Mutations in a minibinder against a lipoprotein SmpA/OmlA domain-containing protein

Sequence of the target, a lipoprotein SmpA/OmlA domain-containing protein: MILKTGYRHLMVALLSTAFLAGCQSQQSPSSTSSQAQAPPPLKALALVPGKVEPGVGIEEVKLGQTRAEVENSLGSPDEQDANEFAKGQTYLLYHKSGIELTLQDDKVEMITIHPEIKKWSAYAGATAEGVGVTSTGKEVEEALGPADEDAPRALRYASKGIVFRFDRNREGDGSNARAESVSVVAPAKAE

Sequence of the starting minibinder: MSRKEGERYFRLSLDENGKAKLEEIPPTAEEENLNKGKYSENIIEVKVIPEGNPDETFERLERHIRSLPKPTEKRIEKLEELVEELRRIVESA

Here is the predicted structure of the unmutated complex.
């Protein structure tokens, strides 16, 4: 709960200072003094149903596809990185499409889609029920039922193979928080 | 493989009781100790390079934590707390 210690910020010089040991800056030197320090909420995106299939994939790419199949469909990624923390894992980042792929041993193991945030363009595809990035927790639960694991910032449907992660802790019915990512994974047995 | 000047190695771990731990691996550690938990779901070893872009390292680390196989959300939350502690340590140097 404790936020930046209330300095509003001069934006002089150190505008880009996550790396400067918190000597910073503040983000909005003059206009932020009146508001709570909550980050701005994500805006609802007009979603296209039927493009996301839990446990299977999205319209453009499916779990289990090889890198060659992915690049045949999506072209070269905008960025790629080997995962230094997991043997045989590579990330393919399609920033212009809001698509992030995790490959394990040359096969797609996880598909993560993003709204318009940071360097991502939005992926507007949604499940058949119409939920995707920027959906509220209320909308997700109404569409898919109770999650296998319900946490303040996540609704995990392991049995269906889909996970929603939210931009803030969900309060009440979850209408205050919107999905900042959705991941499609192989389904797991519900426990 | 050689350590370059200023490279720092850290280990993030959760024990069997879910207790989170962040520790720096000293420069005198043997090479096998540096890779001891490299591919363990309960242990993450992070190399921080002085000439590198630490934001990119932290972005990759957080991506990894959120994609761990069969995690609980409670374990993810604890590991993300350790990542924030590591960020503070690195940024204070």
């Amino acid at each position: 709960m404790i936020l930046k210690t209330g300095y509003r910020h001069l934006m002089v010089a150190l505008l880009s200072t996550a790396f400067l040991a918190g000597c910073q800056s503040q983000q909005s030197p003059s206009s932020t003094s009146s508001q709570a320090q909550a980050p701005p909420p994500l805006k609802a995106l007009a979603l296209v149903p039927g493009k996301v299939e839990p446990g299977v994939g999205i319209e453009e790419v499916k779990l289990g596809q090889t890198r060659a199949e992915v690049e045949n469909s999506l072209g070269s990624p905008d960025e790629q990185d080997a995962n230094e923390f997991a043997k045989g894992q590579t990330y393919l980042l399609y920033h212009k499409s809001g698509i992030e792929l995790t490959l394990q041993d040359d096969k797609v193991e996880m598909i993560t889609i993003h709204p318009e945030i940071k360097k991502w363009s939005a992926y507007a595809g949604a499940t058949a029920e119409g939920v995707g990035v920027t959906s509220t927790g209320k909308e997700v639960e109404e569409a898919l039922g109770p999650a296998d694991e319900d946490a303040p910032r996540a609704l995990r449907y392991a049995s269906k193979g889909i996970v929603f992660r939210f931009d803030r802790n969900r309060e009440g019915d979850g209408s205050n928080a919107r999905a900042e990512s959705v991941s499609v994974v192989a389904p797991a047995k519900a426990e | 493989m050689s350590r370059k000047e200023g490279e720092r190695y850290f280990r993030l771990s959760l024990d069997e009781n879910g207790k989170a731990k962040l520790e720096e691996i000293p420069p005198t550690a043997e090479e096998e100790n540096l890779n001891k938990g490299k591919y363990s779901e309960n242990i993450i070893e992070v190399k921080v390079i002085p000439e590198g872009n630490p934001d990119e390292t932290f972005e990759r680390l957080e991506r990894h934590i959120r994609s761990l196989p069969k995690p609980t959300e409670k374990r993810i939350e604890k590991l993300e707390e350790l990542v924030e502690e590591l960020r503070r340590i690195v940024e204070s140097a």

All structures and binding effects described here are computed predictions, and none has been measured.

1. The mutation p.Glu73Ser alters a third-helix glutamate that forms salt bridges with target Arg156 and Arg165 and lies against Glu149, Ala151 and Ala154. The mutant underperforms the starting design in silico and is dropped. Serine keeps a backbone hydrogen bond to target Glu149 and hydrogen-bonds to Arg156, but the salt bridges and alanine contacts disappear. The arginines probably favor a longer, negatively charged partner.

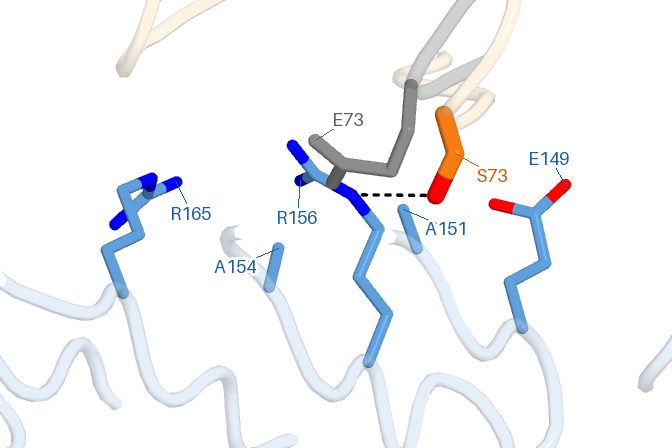
Binder p.Glu73Ser beside target Glu149, Ala151, Ala154, Arg156 and Arg165, with the old side chain gray, the new one orange and target residues blue. Each close-up shows one of several predicted models, with close polar atoms joined by dashes; the text goes by what most predictions agree on, which may be fewer bonds.

2. In p.Arg60Lys + p.Glu62Leu + p.Thr72Ser, the second-helix arginine originally pairs with target Glu84, Glu62 has no stable contact, and the loop threonine grazes target Glu149. The combination is predicted to be helpful and becomes the parent. The binder docks differently, with Lys60 forming a salt bridge to target Asp81, while Leu62 and Ser72 make little or no contact. The new pairing may contribute, but its effect is not isolated.

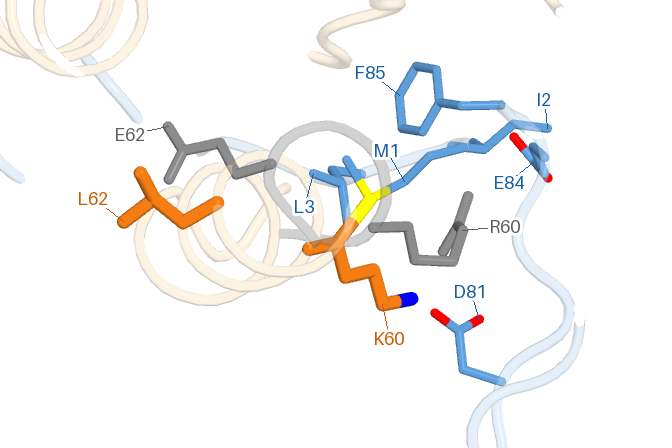
Binder p.Arg60Lys + p.Glu62Leu with target Met1, Ile2, Leu3, Asp81, Glu84 and Phe85.

3. The binder's third helix receives p.Glu81Asp, at a residue with no lasting target contact. This yields a predicted gain, and the mutation is carried forward. The pose adjusts, the aspartate forms a salt bridge with target Arg153, and binder Glu77 gains a backbone hydrogen bond to the same arginine. Since charge is unchanged, the shorter side chain probably places its carboxylate better.

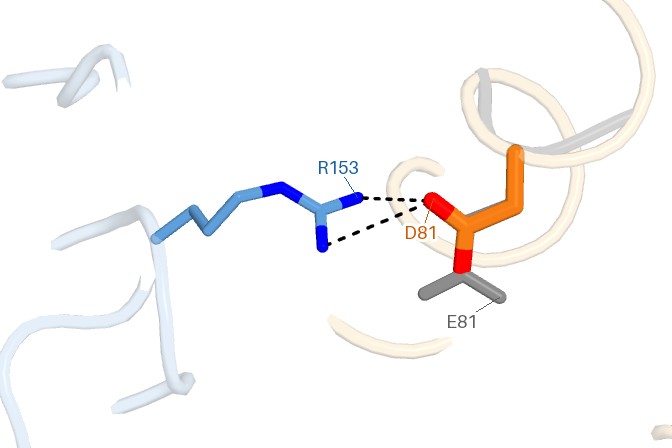
Binder p.Glu81Asp near target Arg153, with the old binder superposed on the new pose.

4. Next door, p.Glu80Trp replaces a glutamate that also forms a salt bridge with target Arg153. A large predicted loss follows, and the parent stays. In a different pose, the tryptophan only brushes target Arg153 and Glu180. The bulky, neutral ring apparently offers too little packing to compensate for the lost charge pair.

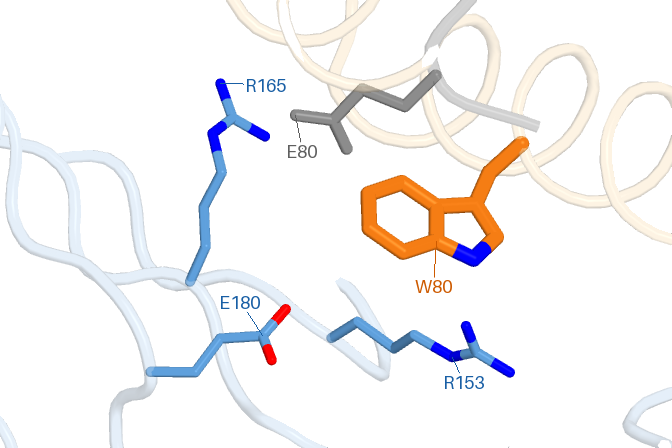
Binder p.Glu80Trp with target Arg153, Arg165 and Glu180.

5. Binder Arg63, in the second helix, rests on target Tyr91 and Leu93 and forms a salt bridge with Glu100. The p.Arg63Tyr mutant underperforms badly in silico and is discarded. Tyrosine hydrogen-bonds to target Glu100 but, in a changed pose, packs against Phe19 and Leu20. Arginine likely suits the original site because its long stem covers hydrophobic residues while its charged tip reaches the acid.

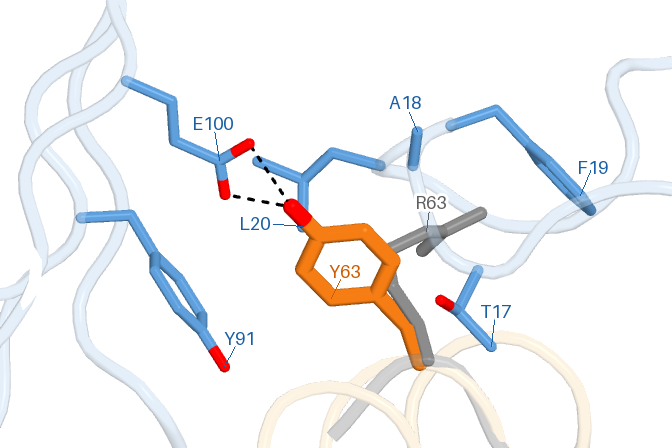
Binder p.Arg63Tyr with target Thr17, Ala18, Phe19, Leu20, Tyr91 and Glu100, the old binder overlaid on the new pose.

6. With p.Leu34Arg, a charge enters the first helix at a position that makes no steady target contact. The mutation is predicted to be harmless, but brings no advantage and is not kept. The arginine also stays off the interface. A shift in pose separates binder Tyr39 from target Phe85 and Ala86, suggesting that this packing is dispensable here.

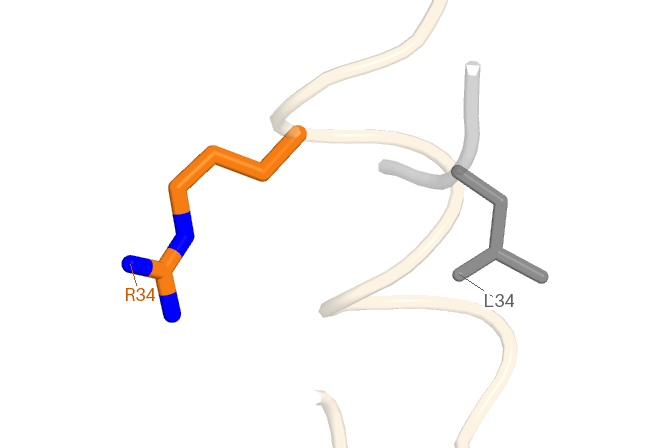
Binder p.Leu34Arg, with the old binder superposed on the new pose and no target residue near enough to draw.

7. The mutation p.Leu68Gln makes a polar residue of a loop leucine that lacks stable target contacts. The mutant matches the parent in silico and does not replace it. Glutamine hydrogen-bonds to target Gln89, and binder Lys74 gains a backbone hydrogen bond to target Glu149. Binder Glu59, however, loses its salt bridge with target Lys119, so the effects may cancel.

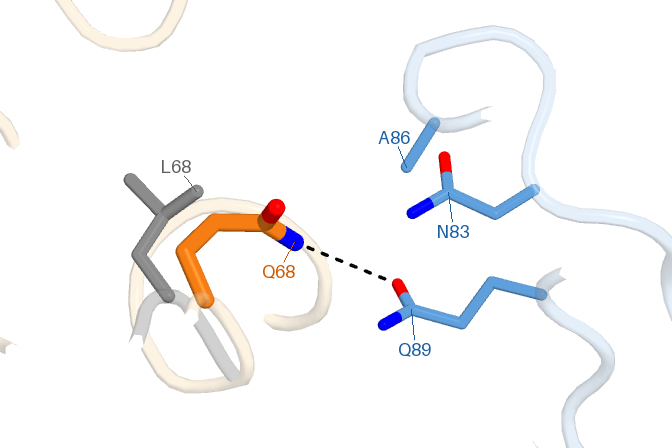
Binder p.Leu68Gln with target Asn83, Ala86 and Gln89.

8. The set p.Ile44Phe + p.Glu45Arg + p.Glu59Lys + p.Leu61Gly spans the third strand and second helix. Binder Ile44 and Leu61 pack against target Phe85, Glu45 skims it, and Glu59 pairs with target Lys119. The mutant is predicted to be very harmful and is set aside. No reliable pose emerges. Reshaping the pocket for Phe85, putting glycine in a helix and reversing charges are all plausible causes.

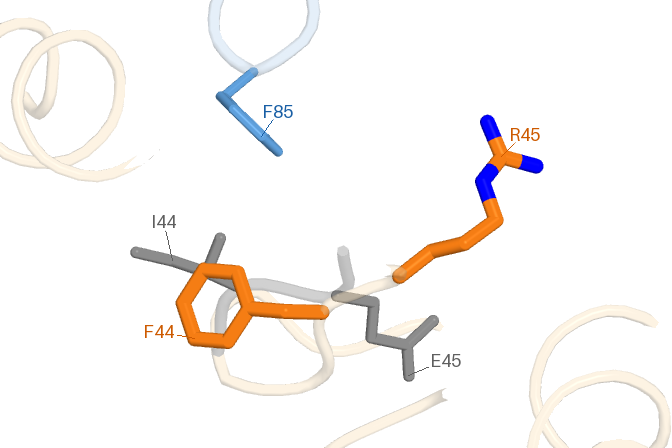
Binder p.Ile44Phe + p.Glu45Arg near target Phe85, with the mutant placed on the parent's pose.

9. In p.Tyr39Glu + p.Arg63Gln + p.Glu73Pro + p.Ile76Lys, the loop tyrosine initially lies on target Phe85, Ala86 and Lys87. Binder Arg63 pairs with target Glu100, and Glu73 with target Arg156 and Arg165, which binder Ile76 lightly touches. The predicted loss is large, leaving the parent in place. The complex cannot be modelled with confidence. Removing the charges at 63 and 73 fits the single-mutation losses there, although the other changes may contribute.

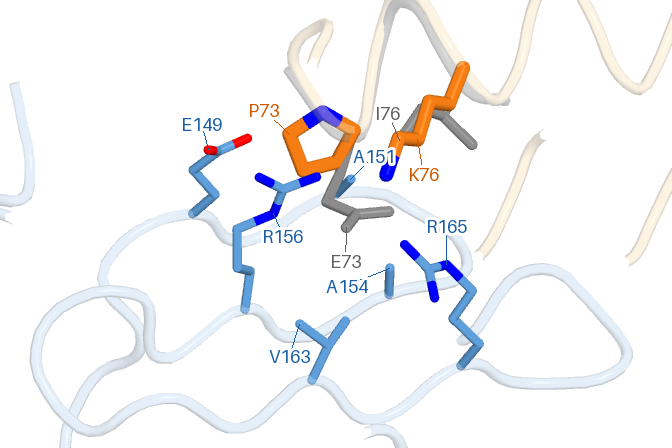
Binder p.Glu73Pro + p.Ile76Lys with target Glu149, Ala151, Ala154, Arg156, Val163 and Arg165, the mutant overlaid on the parent's pose.

10. The mutation p.Arg66Tyr removes a second-helix arginine that pairs with target Glu180 but also presses against the like-charged Arg165. Predicted binding is essentially unchanged, and the parent is retained. Tyrosine still packs against target Arg165, while contacts elsewhere rearrange. Relief from repulsion may offset the lost salt bridge.

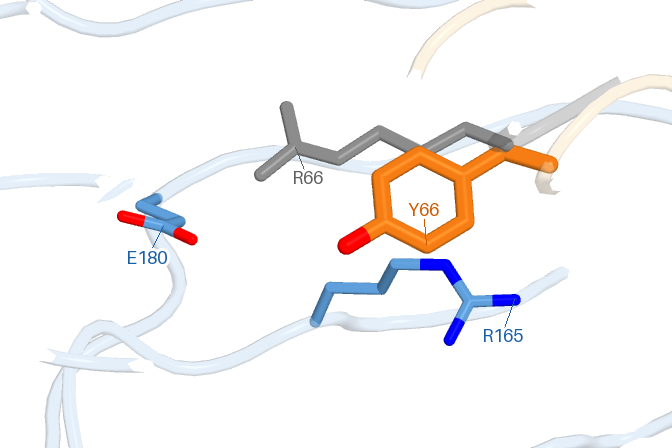
Binder p.Arg66Tyr with target Arg165 and Glu180.

11. The next mutant is p.Pro27Val + p.Val46Ile + p.Ser67Ala + p.Glu77Asp. Binder Pro27 is off the interface, Val46 grazes target Phe85, and Ser67 hydrogen-bonds to target Tyr91. Glu77, in the third helix, lies against target Pro152 and Arg153 and hydrogen-bonds to the backbone of Arg153 and Ala154. The mutant underperforms markedly in silico and is dropped. In a new pose, Asp77 pairs with target Arg156, Ile46 meets Met11, and Ala67 packs against Tyr91 with a backbone hydrogen bond to Gln89. The shorter acid may grip the target loop poorly, though it is not tested alone.

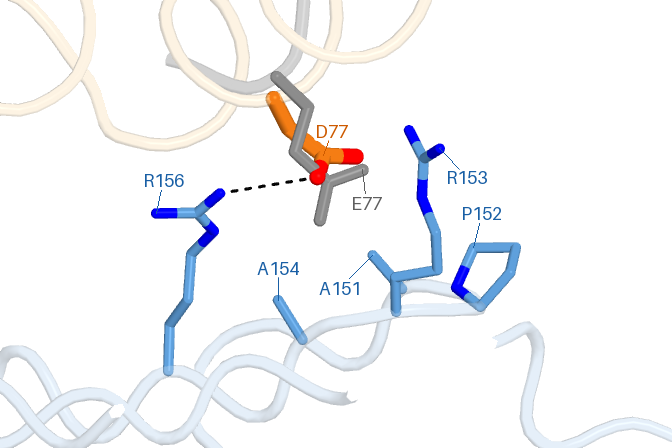
Binder p.Glu77Asp with target Ala151, Pro152, Arg153, Ala154 and Arg156.

12. In p.Pro26Trp + p.Glu45Asp + p.Leu68Gln + p.Pro71Leu, neither Pro26 nor Leu68 starts with a steady target contact. Glu45 skims target Phe85, and the loop residue Pro71 makes a backbone hydrogen bond to target Arg156. The mutant outperforms the parent in silico and succeeds it. Leu71 preserves that bond, Asp45 and Gln68 touch the target only lightly, and Trp26 remains apart, while binder His64 gains packing against target Asn83. These small changes do not clearly explain the gain, and p.Leu68Gln was neutral alone.

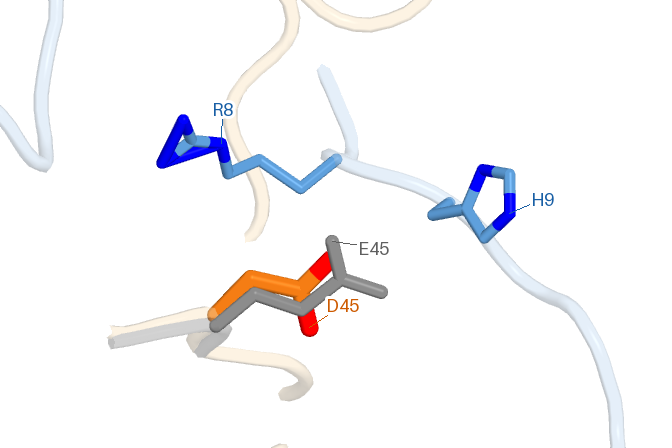
Binder p.Glu45Asp near target Arg8 and His9, with the old binder superposed on the new pose.

13. The combination p.Arg66Leu + p.Leu71Phe + p.Glu73Lys alters the binder residues that respectively pair with target Glu180, hydrogen-bond through the backbone to Arg156, and pair with Arg156 and Arg165. It is predicted to be severely harmful and is not adopted. No dependable pose is found. Lys73 is the leading suspect, since it would bring positive charge to the target arginines, but the mutations cannot be separated.

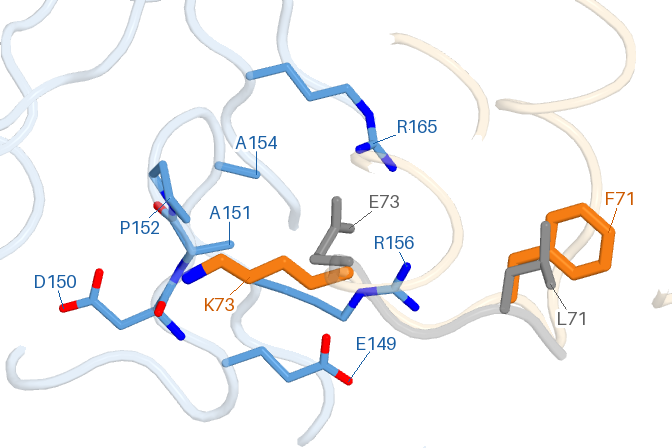
Binder p.Leu71Phe + p.Glu73Lys with target Glu149, Asp150, Ala151, Pro152, Ala154, Arg156 and Arg165, the mutant placed on the parent's pose.

14. For p.Ser40Gly + p.Ile44Leu + p.Ser92Pro, the original Ser40 brushes target Arg8, Ile44 rests on target Phe85, and Ser92 lies off the interface in the third helix. The result is a predicted loss, so the parent stands. Leu44 still meets Phe85, but binder Tyr39 leaves target Phe85, Ala86 and Lys87. Glycine may loosen the loop, although much of that packing was lost harmlessly in mutant 6, so the cause is uncertain.

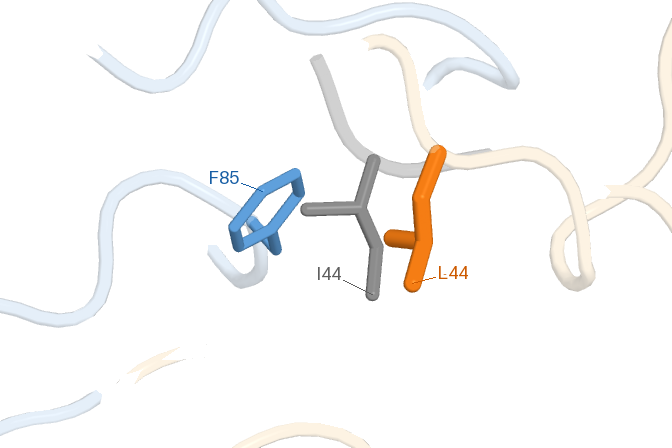
Binder p.Ile44Leu with target Phe85.

15. The mutant p.Glu24Val + p.Val46Pro + p.Arg63Gly + p.Glu77Asp changes a non-contacting strand glutamate and the residues that respectively engage target Phe85, the Tyr91–Leu93–Glu100 patch and the Pro152–Ala154 stretch. It falls far below the parent in silico and is discarded. No credible pose results. Losing Arg63 is a likely factor, while proline in a strand and glycine in a helix could also destabilize the fold.

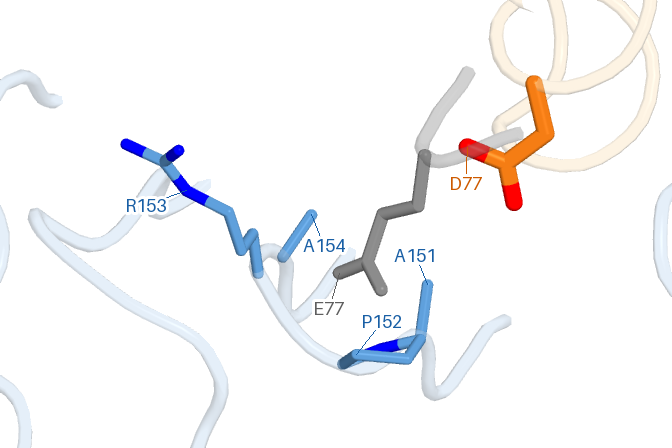
Binder p.Glu77Asp with target Ala151, Pro152, Arg153 and Ala154.

16. In p.Leu61Ile + p.His64Tyr + p.Glu73Asp + p.Glu77Asp, binder Leu61 and His64 initially flank target Phe85, with His64 hydrogen-bonded to Asn83. Glu73 pairs with target Arg156 and Arg165, and Glu77 holds Pro152 to Ala154. The set is predicted to be harmful and is not kept. In an altered pose, Ile61 and Tyr64 both leave Phe85, the tyrosine hydrogen-bonding to target Asp81 and Ala82. Asp73 retains its salt bridges but nears the like-charged target Glu149, and Asp77 holds only Arg153. Preserving charge apparently does not suffice when shapes change this much.

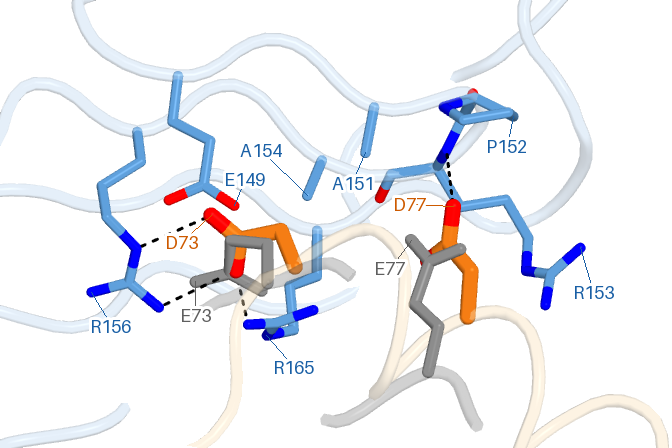
Binder p.Glu73Asp + p.Glu77Asp with target Glu149, Ala151, Pro152, Arg153, Ala154, Arg156 and Arg165.

17. The mutation p.Glu56Lys reverses a second-helix charge that sits near the similarly acidic target Glu79. It is predicted to be neutral, and the parent remains. Lysine forms a salt bridge with Glu79 but approaches target Lys119, while binder Lys60 loses packing against target Asp81. One repulsion seems to be traded for another.

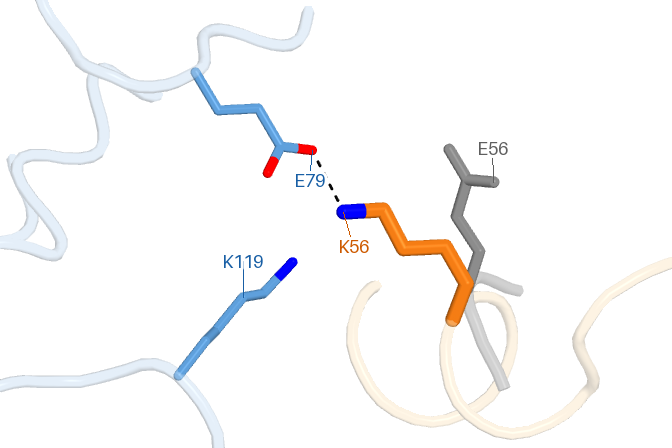
Binder p.Glu56Lys with target Glu79 and Lys119.

The best design overall is mutant 12, which far outperforms the starting design in silico and has a confidently modelled interface. It carries p.Pro26Trp + p.Glu45Asp + p.Arg60Lys + p.Glu62Leu + p.Leu68Gln + p.Pro71Leu + p.Thr72Ser + p.Glu81Asp.

Final sequence: MSRKEGERYFRLSLDENGKAKLEEIWPTAEEENLNKGKYSENIIDVKVIPEGNPDETFEKLLRHIRSQPKLSEKRIEKLEDLVEELRRIVESA

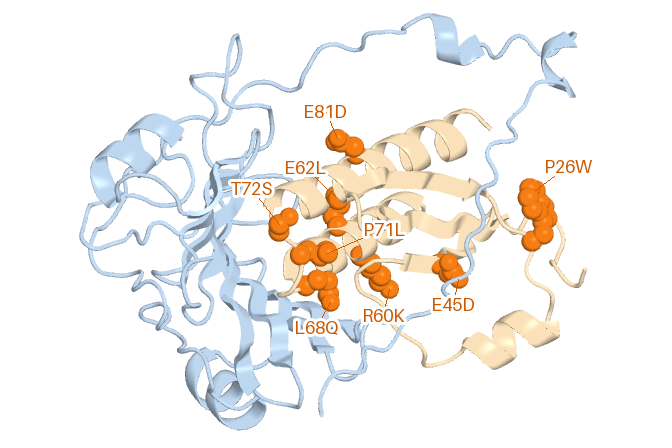
The final complex, with the target pale blue, the binder pale orange and side chains that differ from the start as orange spheres.

The predictions favor an acidic third helix facing the target's arginines: Glu73 for Arg156 and Arg165, Glu80 and Asp81 for Arg153, and Glu77 along the neighboring backbone. Length appears to matter, since aspartate helps at 81, whereas every combination placing it at 73 or 77 underperforms. On the second helix, they favor Arg63 across target Tyr91, Leu93 and Glu100, supported by Lys60 at target Asp81 and Ser67 at Tyr91. Target Phe85 is enclosed by binder Ile44, Val46, Leu61, His64 and Tyr39, a hydrophobic and aromatic lining that seems worth preserving, though its members are never mutated singly. Binder positions 34, 56, 66 and 68 tolerate the single substitutions tried. The predictions argue against removing the charge at 63, 73 or 80, putting bulky aromatics at 63 or 80, and, less certainly, introducing glycine or proline into the helices and strands that support these contacts.